Engineer: An arginine on a strand of our target, the Halomonadaceae pilus assembly protein PilZ, meets a histidine, a phenylalanine and an aspartate from our antibody Fv.

The target is: MTGDSMRDTSEKRDFIRMHVDTVIELFEDGSDQRMEGRCVDLSATGMAVEMERELAEGQRVHTSLPSNNPDFPPFETVSSVLRSEPIEGGRWRVGLRIEEVKR

The starting Fv is: VH: QVQLKQSGPGLVQPSQSLSITCTVSGFSLSNMLIHWVRQSPGKGLEWLGMIALFGEADYSPAFISRLSISEDNSKSQVFFKMNSLQADDTAIYFCARGESHVSLHLMAYWGQGTSVTVSS VL: DIVMTQSQKFMSTTVGDRVSITCKASQNVYNFLAWYQQKPGQSPKLLIYSASSRLTGVPDRFTGSGSGTDFTLTISNMQSEDLADYFCQQDLSEDPFTFGGGTKLEIK

The two are predicted to dock like this:
């Protein structure tokens, strides 16, 4: 998670802190059904989400990550599913790659 | 309107460093990824690394020990530096950007290329 | 590394023909496959993403197909401006992203 930019390191850490461990909203591209997950990791290229169902590799999903600070707008993406792994409690850890940052 | 313009020297002595600046226009580096790819007759196209979201660099494992990629958003510039060049580093070096409504990880817009020859 | 193999390094063709260029991945890349066109002296040009989706502005005579490990770029009704090198690229794994060796289309 480290870059060569000295100015961007502090801003990156703040952005990640505002969005990790938050409840996020997702929906599959082409679907009106909203799902919820918990963002457990956020990086410069993607995120990991824990949720109650698997998603198929290659599937595009729309995400909305609220900030821990409610004064900031949500971070919205279109992402691709890279993997889905089962975890305890019938839940899934879904790895997403950010394909587009929406406003 | 999207343009990536490359500068840097074309002839490099063995064991020296290569520096290329990719200056972008028609878009902001914020929320975009800039990739670096080289092309040589012997190895074809090789992905070298990128500046990812938030200005974090990501490198191909084969190059991580000698490659540094950084950016200056205020100047719309991305900087590529590779150390310890040898003859088989002779190639055309490109910077490239994704397509904003398709994927950040694809290379839809390319710089003109910087032809680099490592003399013996 | 995920190895991308284009077994046909050269293909001879004529205007109006249907041409199919193949690409094989050493492991499952799902639909994370792109095709590029490159003419002499030019930078590569992205044509197809997600195995089968055309980038805006790419003529519909270019068709991408396949998934998993076996992929094909088909050019129907070949035009003279389509004479170029064609490369596949997997974009599943940035450790690293890898390209096929290319297929050069030539006039017969």

Analyst: That is R97. Numbering runs sequentially along each chain; binder residues carry VH or VL, and the rest belong to the target. All structures and binding effects here are computed rather than measured, and may be mistaken.

Engineer: Take VH L53R with VL L92G. VH L53 in CDR-H2 shares a backbone hydrogen bond with A44 and nestles against A44, I98 and V101. VL L92 only grazes L82 and R97.

Analyst: This mutant is predicted to bind far worse, and no reliable pose emerges. A charge probably suits that nonpolar patch poorly, though the glycine could also loosen CDR-L3.

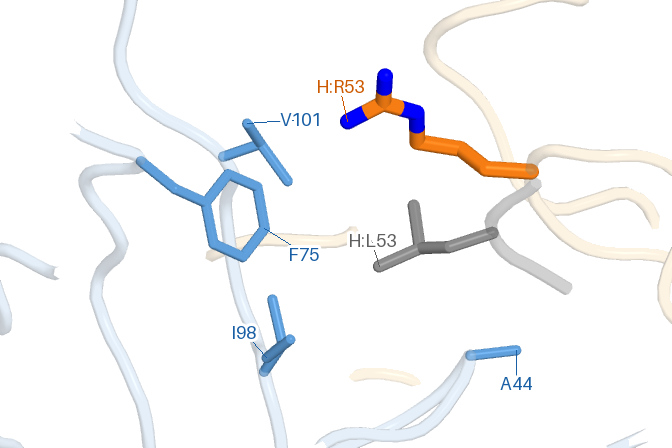
VH L53R overlaid on the earlier pose near A44, I98 and V101, with the old side chain gray, the new one orange and target residues blue. In every panel, a dashed line is a polar contact in that particular model; the description keeps to bonds found in a majority of the models.

Engineer: What about VL N31T, where the CDR-L1 asparagine brushes G58?

Analyst: It ranks far worse, with no dependable placement on the target. So slight a contact does not explain the loss.

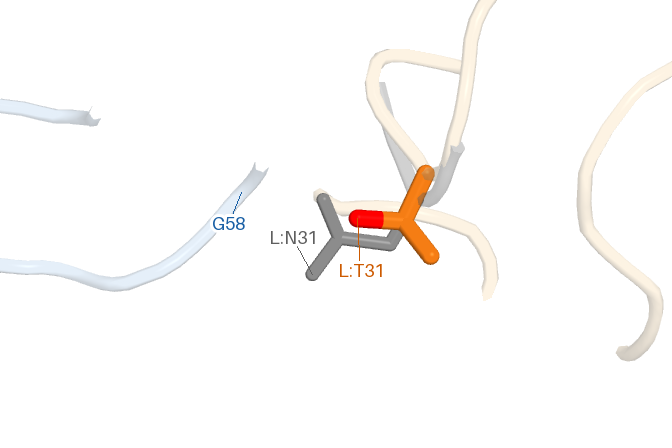
VL N31T beside target G58.

Engineer: Next door, VL Y30 rests against E57. What does VL Y30P do?

Analyst: The predicted effect is positive, and this becomes the incumbent. Proline keeps the E57 contact, while VH S30 gains a hydrogen bond to D4 and the VH A52 backbone gains one to R7. VH S103 loses its packing against E99. Proline may stiffen CDR-L1 in a useful shape.

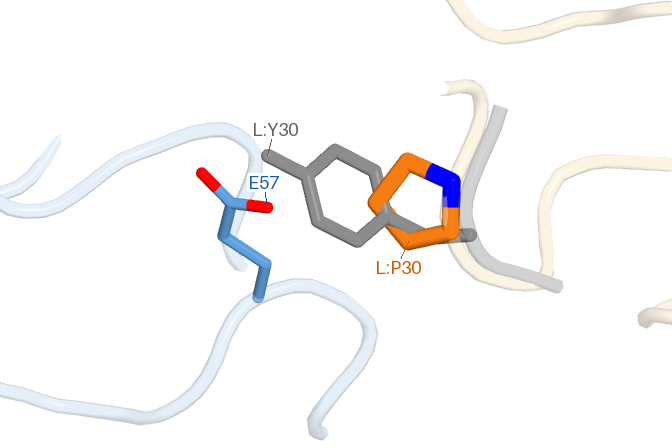
VL Y30P beside target E57.

Engineer: On that background, consider VH A52N/E56D. The alanine's backbone bonds to R7; the glutamate lies against A44 and forms a salt bridge with K12.

Analyst: It is expected to be a weaker binder. The asparagine touches A44 and bonds through its backbone to R13, the aspartate pairs with R17, and VH L53 loses its backbone bond to A44. CDR-H2 seems to settle differently, and either change could be responsible.

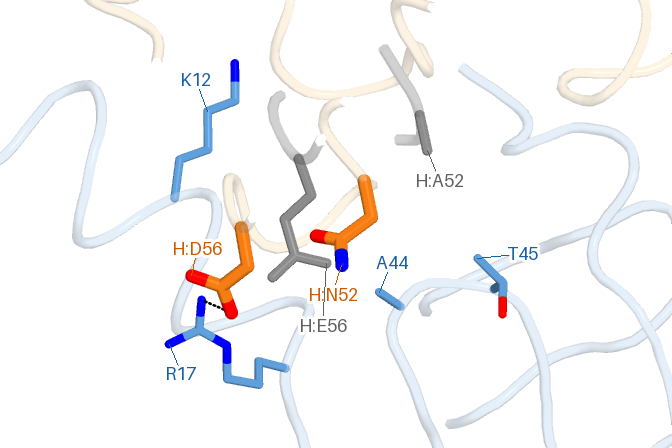
VH A52N/E56D with target K12, R17, A44 and T45.

Engineer: And VH N31R/V102I? The CDR-H1 asparagine leans on V101, and the CDR-H3 valine's backbone bonds to R60.

Analyst: That ranks worse. Isoleucine keeps the R60 bond, but arginine only skims V101, K102 and R103. Hydrogen bonds from VH L53 to A44 and VH H101 to E100 disappear. The long arginine may fit poorly, although its effect is not isolated.

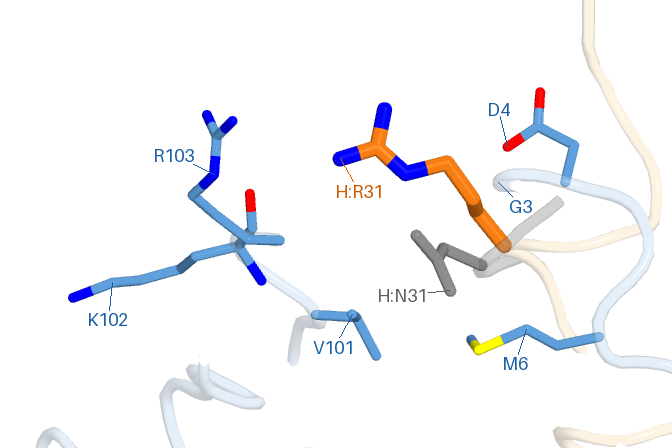
VH N31R near target V101, K102 and R103.

Engineer: VH L104 pairs backbone to backbone with E99 and packs against E99 and E100. How does VH L104V fare?

Analyst: It is expected to reduce affinity. The backbone bond survives, but the packing goes, as does the bond from VH H101 to E100. Leucine's reach and shape probably match those glutamates better.

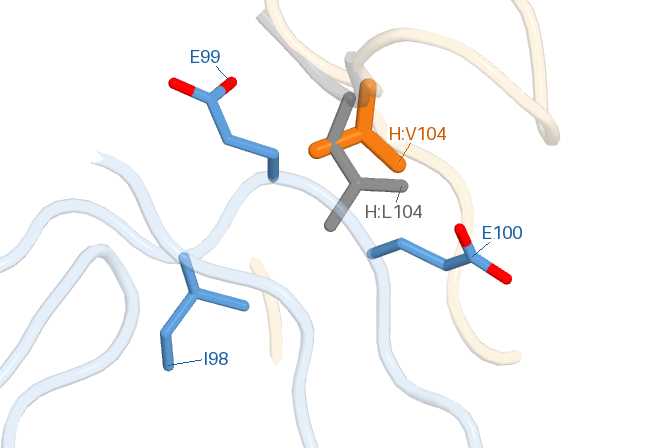
VH L104V with target I98, E99 and E100.

Engineer: What of VH E56G with VL D91R? These acids form salt bridges with K12 and R97, respectively.

Analyst: The predicted effect is strongly negative. The pose shifts and the glycine has no lasting contact. VL R91 keeps a backbone bond to R97 and pairs with E99, but puts positive charge beside R97. Losing both original bridges and adding repulsion probably outweighs the new pairing.

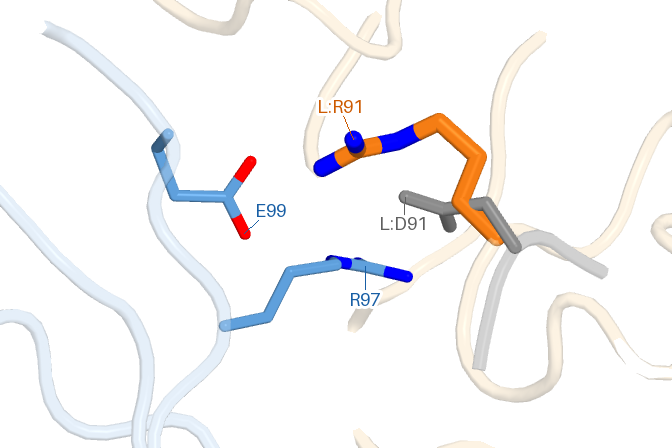
VL D91R with target R97 and E99.

Engineer: Consider VH L53V/S103L. The leucine sits against A44, I98 and V101, and the serine hydrogen-bonds to E99.

Analyst: It is predicted to bind far worse, without a trustworthy pose. Valine may underfill the patch, and a leucine side chain cannot replace serine's hydrogen bond. Their shares of the loss are unknown.

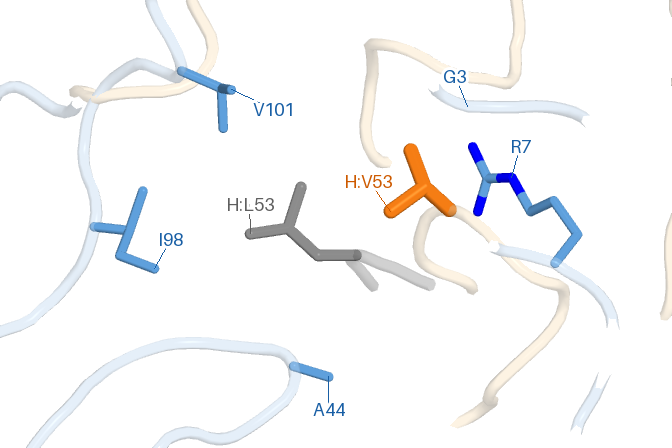
VH L53V overlaid on the earlier pose near target A44, I98 and V101.

Engineer: VH S30 hydrogen-bonds to D4. What happens with VH S30R?

Analyst: It ranks about the same, so the incumbent stays. Arginine trades that bond for packing against G3, which may roughly compensate.

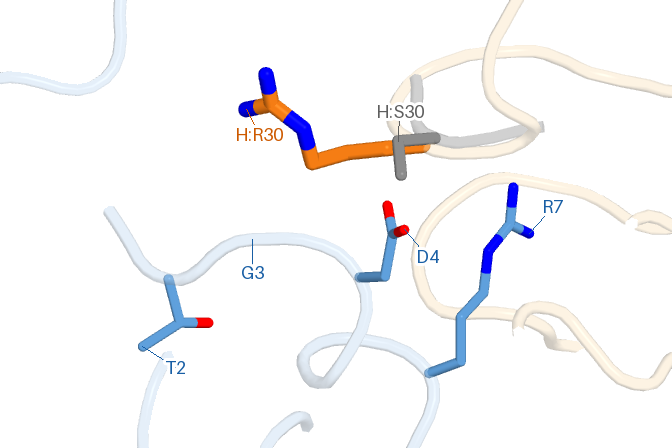
VH S30R near target G3 and D4.

Engineer: And VH I51E, where the CDR-H2 isoleucine just reaches R7?

Analyst: A weaker binder is expected. Glutamate finds no stable partner, while VH L53 loses its bond to A44, and VH F54 and VH E56 lose their packing and salt bridge with K12. The isoleucine probably helps support the loop.

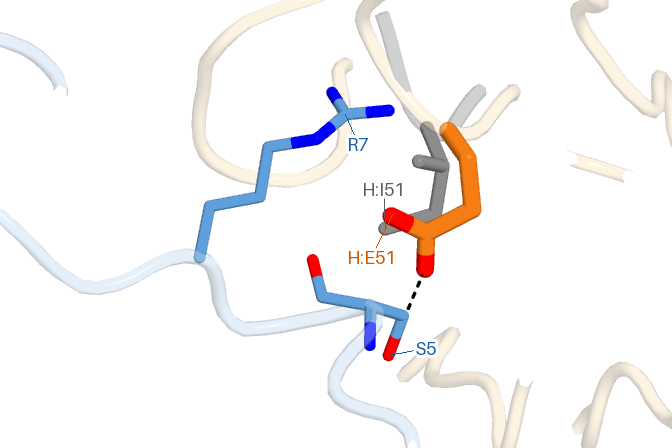
VH I51E near target S5 and R7.

Engineer: How about VH L29Y with VL E94P? The leucine's backbone bonds to R7, and the CDR-L3 glutamate lightly touches T45.

Analyst: This mutant ranks far worse. Tyrosine lies against R103, proline makes no persistent contact, and CDR-H1 loses the VH S30 bond to D4 and VH N31 packing against V101. The ring may displace that loop, though proline could contribute.

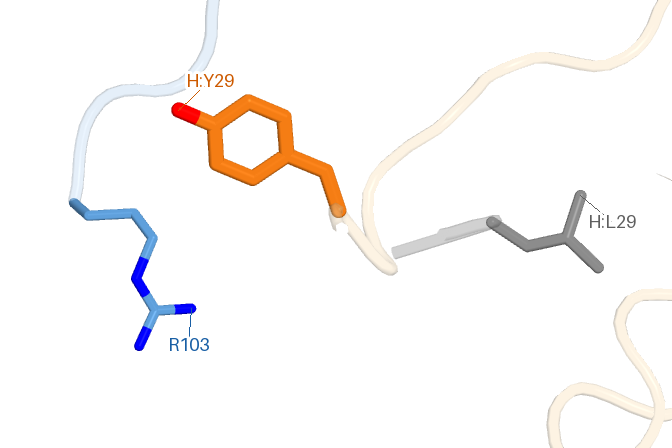
VH L29Y near target R103, with the old binder overlaid on the new pose.

Engineer: Back at VH L104, which lies along E99 and E100, what does VH L104F do?

Analyst: It is expected to reduce affinity sharply. The residue keeps its backbone bond and touches I98 through V101, yet VH S30, VH N31 and VH A52 lose contacts with D4, V101 and R7. Accommodating the ring seems to cost contacts elsewhere.

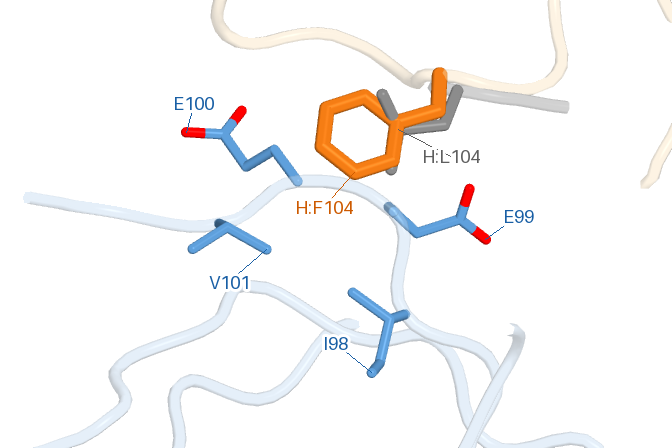
VH L104F with target I98, E99, E100 and V101.

Engineer: VL P30Y/D91S restores the tyrosine beside E57 and replaces the aspartate that pairs with R97. What follows?

Analyst: It is predicted to bind far worse. Tyrosine still meets E57, and serine keeps the backbone bond to R97 without the salt bridge. VH hydrogen bonds to D4, R7 and A44 also go. Undoing the proline likely explains part of this, and the missing charge plausibly adds to it.

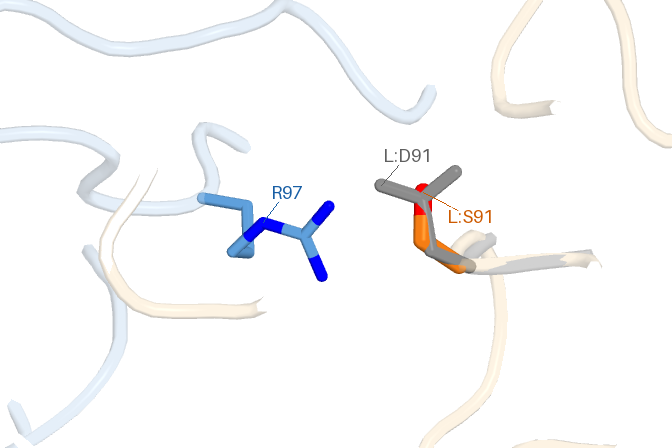
VL D91S beside target R97.

Engineer: What about VH S103N alone, at the serine that bonds to E99?

Analyst: The predicted effect is large and negative, and the pose is uncertain. Asparagine can also form hydrogen bonds, so serine's small size may be what matters.

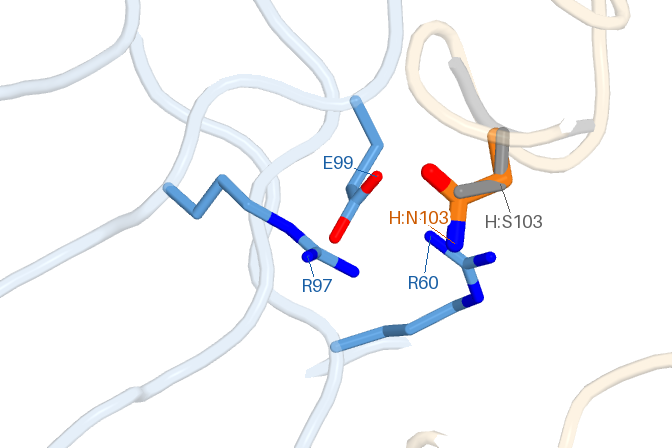
VH S103N near target R60, R97 and E99.

Engineer: And VH L104Y, again replacing the leucine against E99 and E100?

Analyst: It ranks worse. Tyrosine retains those contacts, packs against V101 and hydrogen-bonds to its backbone. However, the pose moves, and CDR-H1 loses contacts with D4, R7 and V101. As with phenylalanine, local gains apparently come at another loop's expense.

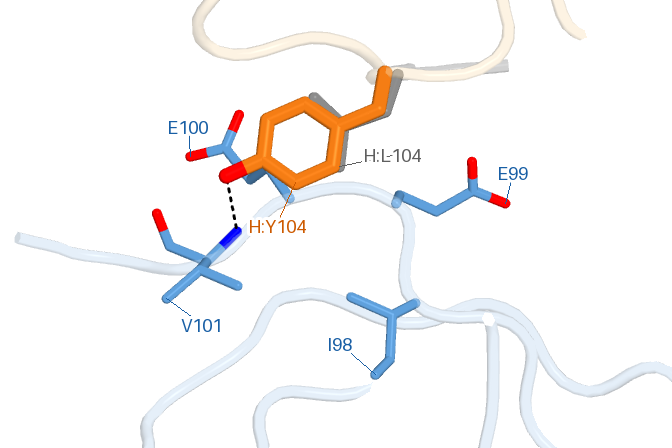
VH L104Y with target I98, E99, E100 and V101.

Engineer: VL F32 in CDR-L1 covers G58, S80, L82 and R97. How does VL F32M compare?

Analyst: It is expected to be a weaker binder. Methionine retains only L82, and VH hydrogen bonds to R7 and E100 are lost. A flat ring probably spans this surface better than a flexible chain.

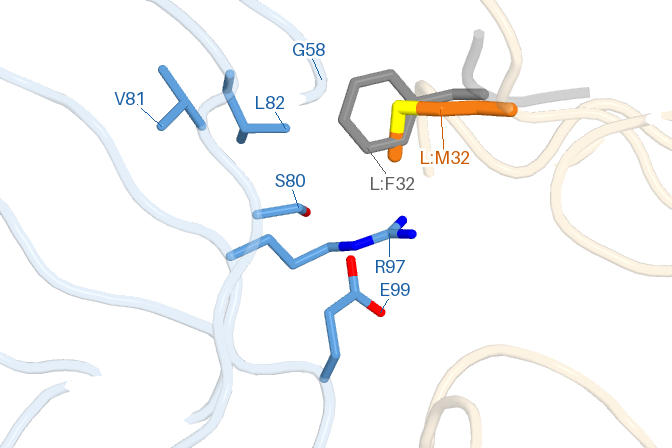
VL F32M with target G58, S80, L82 and R97.

Engineer: Take VH D58E with VL S50R. The CDR-H2 aspartate has no regular target contact, and the CDR-L2 serine grazes R60.

Analyst: The pair is expected to enhance affinity and becomes the incumbent. Glutamate just reaches T45. Arginine hydrogen-bonds to the G58 backbone and lies against R60 despite their like charges, while VL D91 now sits near the similarly charged E99. The arginine's contacts may outweigh these repulsions, but neither change is tested alone.

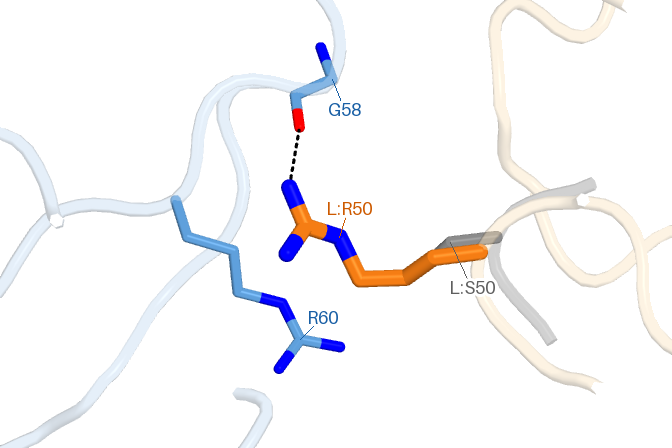
VL S50R with target G58 and R60.

Engineer: Which design comes out best overall?

Analyst: The one carrying VL Y30P/S50R and VH D58E. It ranks far better than the start, with moderate confidence in its predicted interface.

Its sequence is: VH: QVQLKQSGPGLVQPSQSLSITCTVSGFSLSNMLIHWVRQSPGKGLEWLGMIALFGEAEYSPAFISRLSISEDNSKSQVFFKMNSLQADDTAIYFCARGESHVSLHLMAYWGQGTSVTVSS VL: DIVMTQSQKFMSTTVGDRVSITCKASQNVPNFLAWYQQKPGQSPKLLIYRASSRLTGVPDRFTGSGSGTDFTLTISNMQSEDLADYFCQQDLSEDPFTFGGGTKLEIK

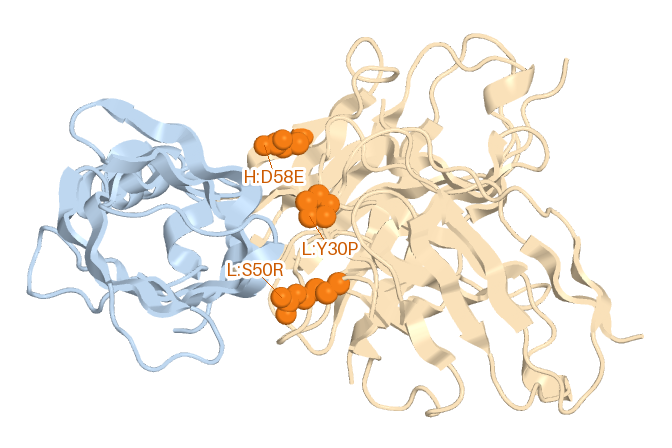
The final complex, with the target pale blue, the binder pale orange and side chains that differ from the start as orange spheres.

Engineer: So what does this target want from a binder?

Analyst: The predictions favor surrounding R97 with an acid at VL 91 and an aromatic ring at VL 32. Along E99 and E100, they favor a small hydrogen-bonding serine at VH 103 and leucine at VH 104. In CDR-H2, the preferred design keeps VH L53 against A44, I98 and V101, VH F54 against K12 and F15, and VH E56 paired with K12. Evidence for VL 91, VH 53 and VH 56 comes from paired changes, and VH 54 is untested.

They also favor proline at VL 30, and arginine at VL 50 together with glutamate at VH 58, while VH 30 tolerates arginine. They argue against removing the salt bridges, enlarging VH S103, or putting valine or a ring at VH 104. Even lightly contacting residues deserve caution, since replacing VL N31 with threonine or VH I51 with glutamate is predicted to weaken binding.